Designing a nanobody against a putative methyltransferase from Methanosarcinales

The target is a putative methyltransferase from Methanosarcinales, possibly a single domain of it, with the sequence: MDIEEVVRIHAKPSGEEGKKVGLEMNEHHFDLWKWGVGHISIEPASWILDVGCGGGRAVSILADLVEAGKVYGIDHSPEMVGLATELNRDAVVSEHVTIIHSSVSELPFPDGMFDIVTAFETCYFWPDIVEDLKEVRRVLKDGGMLLLVNEMYEHASFEDRNTPYSKVDGMNIFSPQDYRDMLESAGFSSVDIDEAPENNWITVIAVK

The starting binder is a 112-residue nanobody: EVQLVESGGGLVQAGGSLRLSCVASGILVELHQMAWYRQPPGNERDWVATIFKDVLLYADSVKGRFTVSRDNAKNTLYLQMNSLEPEDTATYYCWDRRNKIWGQGTLVTVSS

The predicted pose of the binder on its target:
Amino acid sequence: MDIEEVVRIHAKPSGEEGKKVGLEMNEHHFDLWKWGVGHISIEPASWILDVGCGGGRAVSILADLVEAGKVYGIDHSPEMVGLATELNRDAVVSEHVTIIHSSVSELPFPDGMFDIVTAFETCYFWPDIVEDLKEVRRVLKDGGMLLLVNEMYEHASFEDRNTPYSKVDGMNIFSPQDYRDMLESAGFSSVDIDEAPENNWITVIAVK
Amino acid sequence: EVQLVESGGGLVQAGGSLRLSCVASGILVELHQMAWYRQPPGNERDWVATIFKDVLLYADSVKGRFTVSRDNAKNTLYLQMNSLEPEDTATYYCWDRRNKIWGQGTLVTVSS
């Protein structure tokens, strides 16, 4: 099943499986996720980790994409872990999906476990971005990739909108050059960045 | 000084069971990400299982057959290995991720 088809199925979650927990509040984030995921090719047997999985909607989409693989989600909020587990209940029971209460700063996985690590809207809040990126790199396979997708990045056209957020304790808004520098410092071998400046959207792809 | 001491390895027939122990000093195992790894003869170390807080994770090759646990009062990790196969033959190591400290290992040999 290709990315576009999976995204269409999840575009308007309905029925019993598409329960309203967290999904309807994030419809514009769904367009962001579609845009971000569309930058990469995902093999059906891939093992994927979603960092900061929230209510688990991205996990659901990824789980449909990797029918022969596995999806893991982590969130440091026990409430979000509960919601993500409930949303993905059937896939969790079958062990296709695993949701864990954990921090990106100390991932409970061995080295080289994942083909892909995703982070949608979460790296703003990582406590020590370069060290946390090193932890992400650790759990990636050689040649594996990190996909970061954010709806805010440092850009002159959005300085007025973004300035209040940059004052929030623990929140960091990064420029494209910041991403390159941080990922290089963390030891990633290549970095590819796509910007949608009209929306202030950024997709960052880094390879181990 | 952190020290991890594995024991319980030995020779067992296929289909048998063993329980490995890892006694820790210098840390509290309940507060650290602890793992079991194994190194088959002539190969690299492979991850087997992780225990961290309430999280238990297993490699697919051992899931359903192996169980990791800990006894916090004895500051000891365990690996219960059931339905052993010749492919499980390896030196088994206890690992403390935070300090990056390995135990000395305990050899498990599974005969066909």

The target site comprises a loop from E106 to M113, the strand residues Y72, T98, I100 and H101, and the helical residues E135 and R138. Numbering is sequential along each chain and follows no antibody scheme. All structures and outcomes here are computed predictions, which real binding may not follow.

The first step models R98K in the binder's CDR3, where the arginine forms a salt bridge with target E106, and predicted binding appears unaffected. The lysine makes no lasting contact, while binder R97 comes against target R138. The bridge seems dispensable, and the starting design remains the running best.

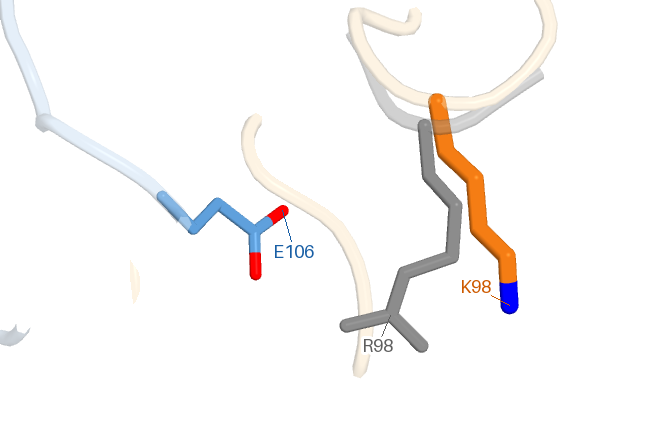
R98K beside target E106, with the old side chain gray, the new one orange and the target blue. Only one of the repeated predictions is pictured each time, with dashes for its possible hydrogen bonds; only those that persist from model to model count as bonds in the text.

The same E106 partner is next modified through R98D, and predicted affinity falls. The variant cannot be placed reliably and is dropped. Since losing the bridge was tolerated, repulsion between the two carboxylates is the likelier cause.

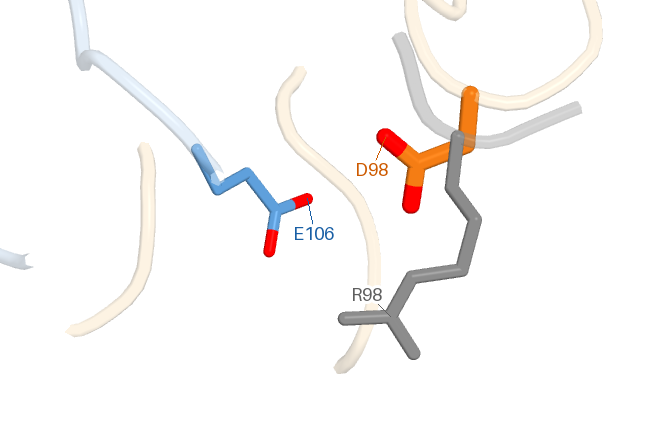
R98D with target E106.

Q33V, L57I, R97S and R98S are evaluated together. Binder Q33 hydrogen-bonds to the target's L107 backbone and touches P108, L57 rests against target I100, P108 and F109, and R97 and R98 pair with target E135 and E106. This binder is predicted to bind more weakly than the running best and is set aside. No dependable complex emerges, and no single mutation can be blamed.

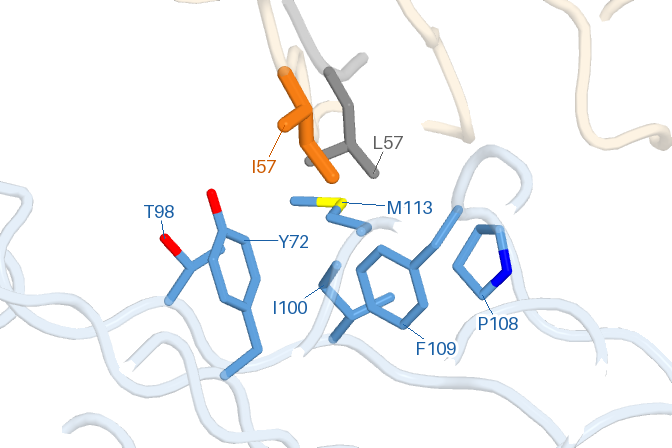
L57I with target Y72, T98, I100, P108, F109 and M113.

After L57A, which trims the CDR2 leucine lying on target I100, P108 and F109, modeled binding is reduced. The binder's position becomes uncertain, probably because alanine is too short to cover this hydrophobic patch. Leucine stays.

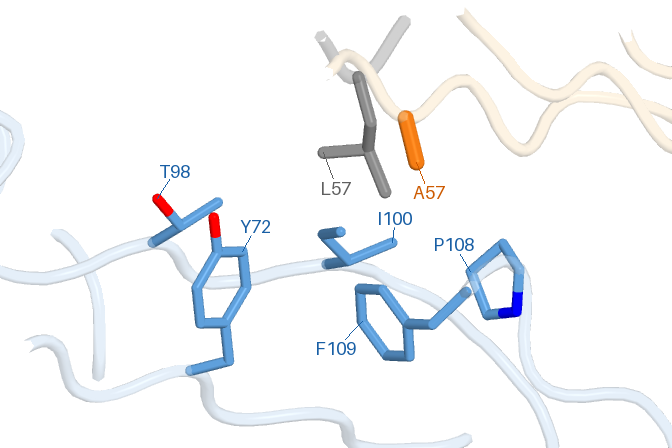
L57A with target Y72, T98, I100, P108 and F109.

The variant assessed next carries Q33S, L57W, R97N and R98K, again replacing the partners of the target's L107 backbone, hydrophobic patch, E135 and E106. Its predicted binding is stronger, and it becomes the running best. The binder shifts: S33 touches target P108 and hydrogen-bonds to its backbone, N97 bonds to the target's L107 backbone, K98 lies against target E106, and W57 adds target Y72 to the leucine's contacts. Binder F52 moves from target E106 to I100 and P108, and binder K53 bonds to the target's H101 backbone. Broader packing and backbone bonds may outweigh the lost salt bridges, though the credit belongs to the set.

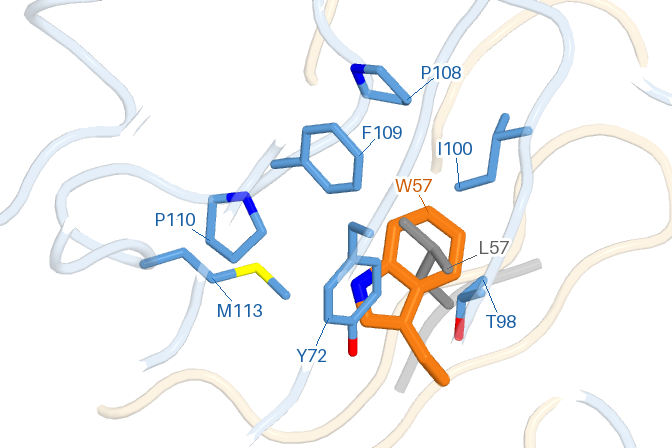
L57W with target Y72, T98, I100, P108, F109, P110 and M113.

With F52L, which removes the CDR2 ring now resting on target I100 and P108, computed binding deteriorates sharply. No reliable arrangement is found, suggesting that leucine cannot replace the broad, flat ring. Phenylalanine is kept.

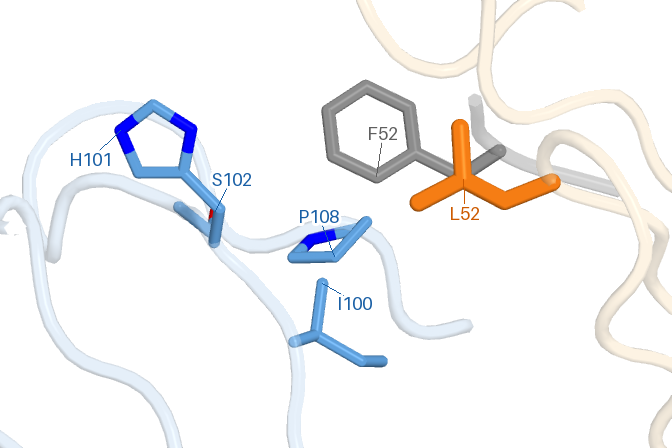
F52L with target I100, H101, S102 and P108.

Modeled next is L31N, at a CDR1 position with no persistent target contact, and it appears to enhance predicted binding. The asparagine has no steady partner either, so the contacts do not explain the gain. The mutation is carried forward.

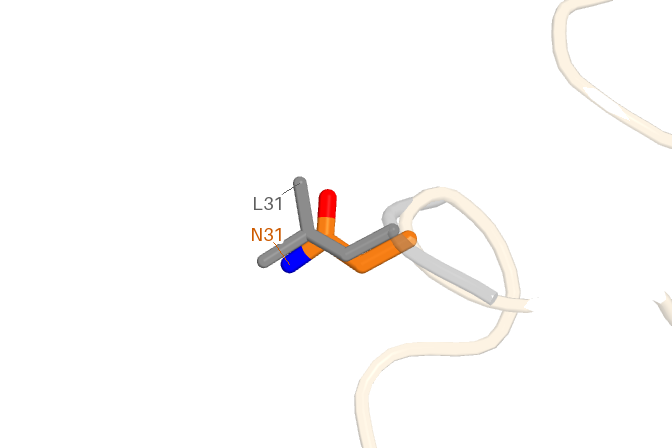
L31N, with no target residue near enough to draw.

The binder is then modified through T50F, K53Y, Y58I and N97V. Its T50 grazes target P108 and P110, Y58 grazes target W47, and K53 and N97 bond to the target backbone at H101 and L107. Predicted affinity falls steeply, no trustworthy complex forms, and the set is discarded. Crowding at position 50 or loss of the asparagine's bond could contribute, but neither is isolated.

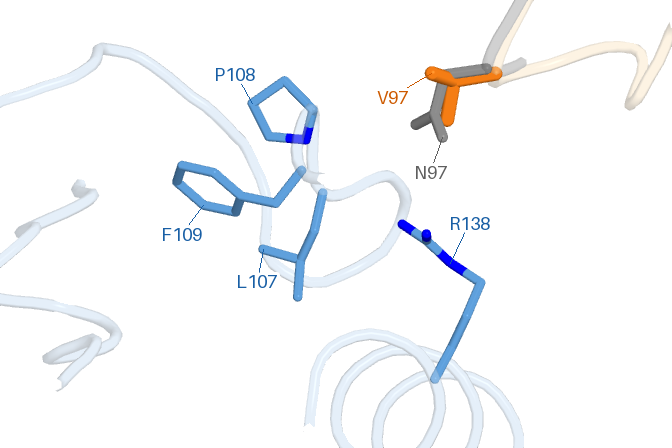
N97V, laid onto the earlier design's pose, with target L107, P108, F109 and R138.

S33V is evaluated alone, replacing the serine that touches target P108 and bonds to its backbone. This binder is expected to bind far more weakly than the running best and is not kept. Its placement is unresolved; valine lacks the hydroxyl, and its branched side chain may crowd the loop.

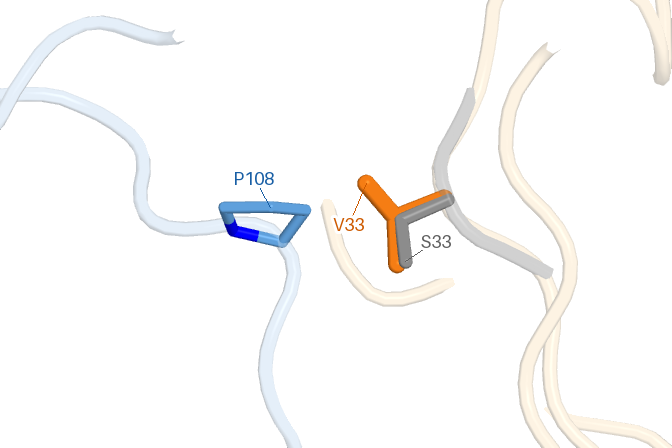
S33V, laid onto the earlier design's pose, with target P108.

After S33N, which puts an amide in place of the same hydroxyl at target P108, modeled binding is greatly reduced, and serine stays. The binder finds no clear position. Polarity alone seems insufficient: although glutamine fitted the starting arrangement, the shifted one may leave room only for a very small residue.

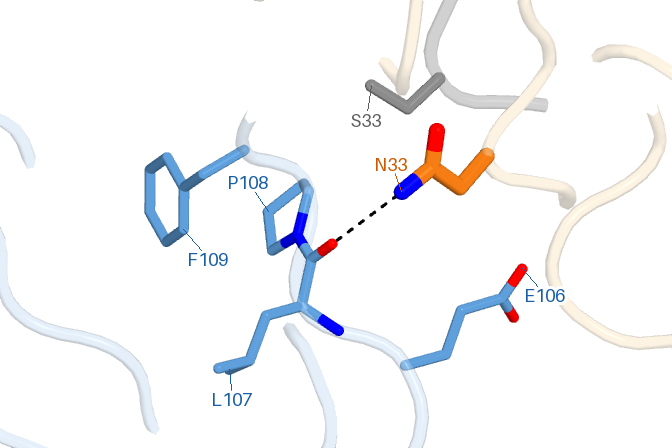
S33N with target E106, L107, P108 and F109.

Assessed next is F52V, which swaps the ring on target I100 and P108 for a short branched group. Predicted binding is far weaker than that of the running best, which stands. As with leucine, no credible complex results, supporting a need for aromatic surface beyond simple hydrophobicity.

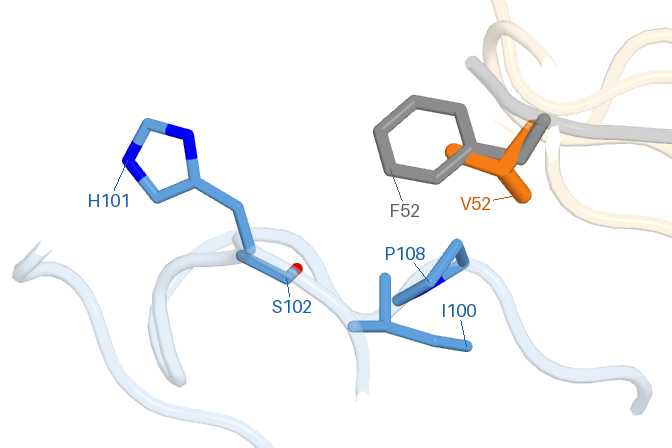
F52V, laid onto the earlier design's pose, with target I100, H101, S102 and P108.

With V55H, at a CDR2 valine touching target I100, computed binding improves, and the mutation is adopted. Histidine keeps that contact while others rearrange. Binder W57 hydrogen-bonds to target Y72 and trades target P108 for P110, and binder K100 forms a salt bridge with target E135. Binder W47 leaves target W47, and binder K63 escapes the like charge of target K70. The benefit may therefore be indirect, arising from a better seating of the whole binder.

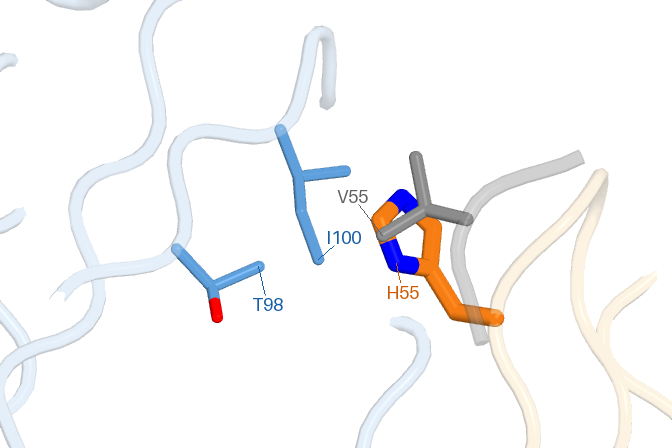
V55H with target T98 and I100.

The following step models T50V, where the CDR2 threonine only brushes target P108 and P110, and it appears to enhance predicted binding. Valine settles against target P110, while in the binder's framework Y37 touches and hydrogen-bonds to target D111 and W47 bonds to that residue's backbone. Exchanging a hydroxyl for a methyl group plausibly suits the nonpolar proline ring without adding much bulk. This becomes the running best.

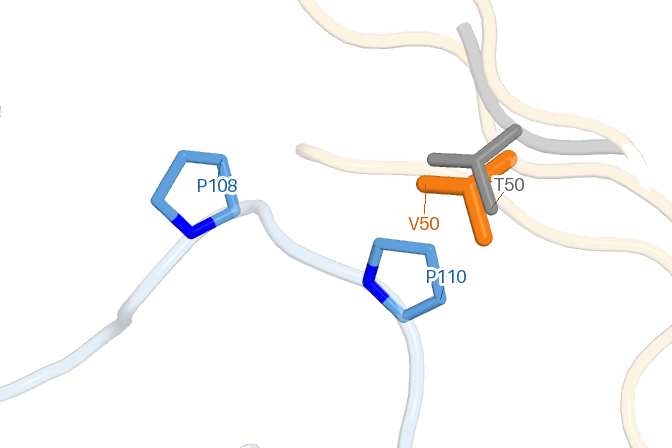
T50V with target P108 and P110.

The binder is next modified through N31I, V50T, H55V and N97R. Its N31 has no steady partner, V50 and H55 touch target P110 and I100, and N97 bonds to the target's L107 backbone. Predicted affinity falls, and the set is dropped. I31 remains unengaged, T50 merely skims the target prolines, V55 meets target T98 and I100, and W57 leans on target Y72. R97 bridges to target D111 and touches P108, but also lies against the target's positive R138. Binder Y37 and W47 lose their bonds to target D111. Those losses and the repulsion may together outweigh the new bridge.

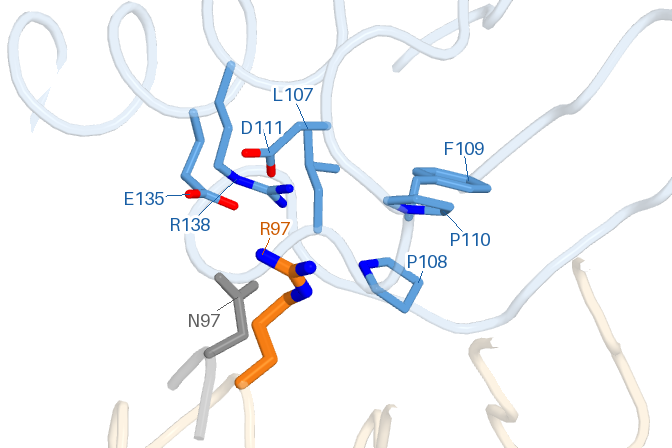
N97R with target L107, P108, F109, P110, D111, E135 and R138.

K53Q is evaluated at the lysine that bonds to the target's H101 backbone. This binder is predicted to bind about as strongly as the running best, which is retained. Glutamine makes only glancing contact with target I100 and H101, so the bond apparently contributes little.

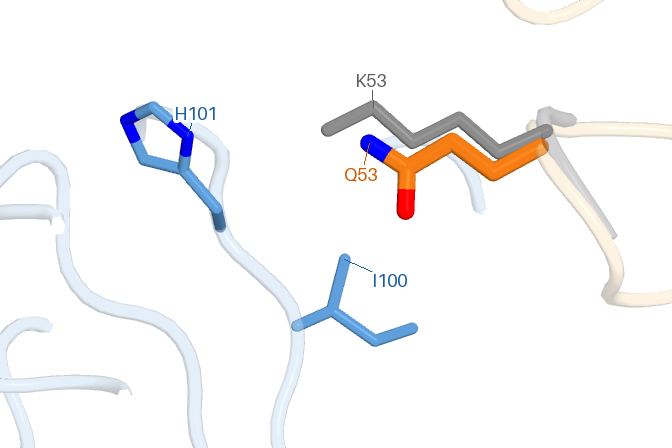
K53Q with target I100 and H101.

After S33D, which replaces the serine bonded to the target's P108 backbone, modeled binding is greatly reduced, and serine is kept. The complex is poorly defined. Aspartate is larger, costly to bury and normally unable to donate a hydrogen bond, any of which could matter here.

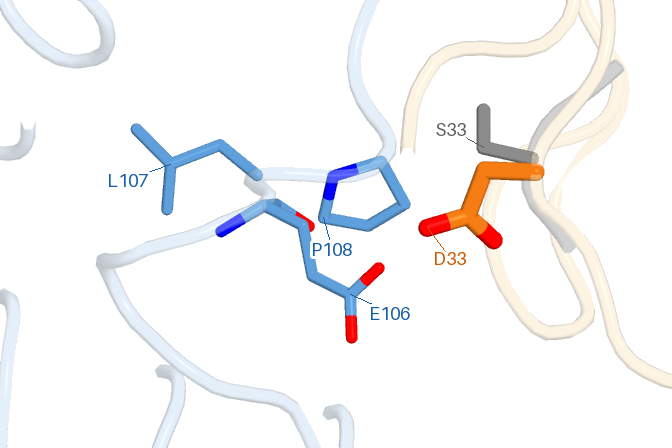
S33D, laid onto the earlier design's pose, with target E106, L107 and P108.

The best design overall carries L31N, Q33S, T50V, V55H, L57W, R97N and R98K. It is predicted to bind far better than the start, with a confidently modeled interface, and its sequence is: EVQLVESGGGLVQAGGSLRLSCVASGILVENHSMAWYRQPPGNERDWVAVIFKDHLWYADSVKGRFTVSRDNAKNTLYLQMNSLEPEDTATYYCWDNKNKIWGQGTLVTVSS

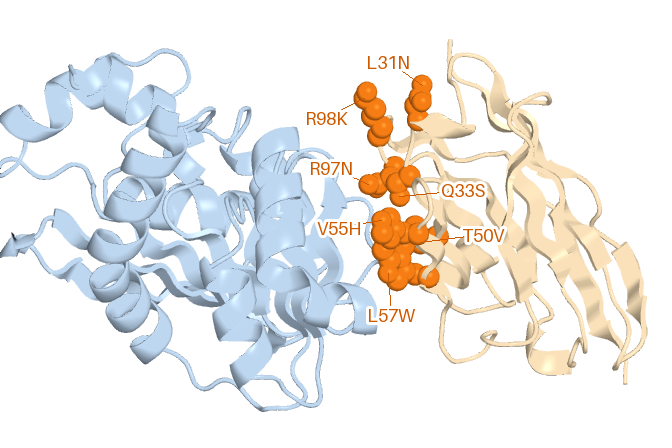
The final complex, with the target pale blue, the binder pale orange and the side chains that differ from the start as orange spheres.

The predictions favor a binder whose CDR2 covers the target's hydrophobic surface at I100 and P108 to P110. That means an aromatic F52, a compact nonpolar V50, histidine at 55, and a large residue at 57, where tryptophan also reaches target Y72 and M113. Around this core they favor hydrogen bonds to the target loop, from a small S33 and a neutral N97 to its backbone and from framework Y37 and W47 to target D111, with binder K100 pairing with target E135. Asparagine is preferred at binder position 31 for no evident reason, while 53 and 98 tolerate the conservative changes tried. They disfavor leucine or valine at 52, alanine at 57, aspartate at 98, and valine, asparagine or aspartate at 33.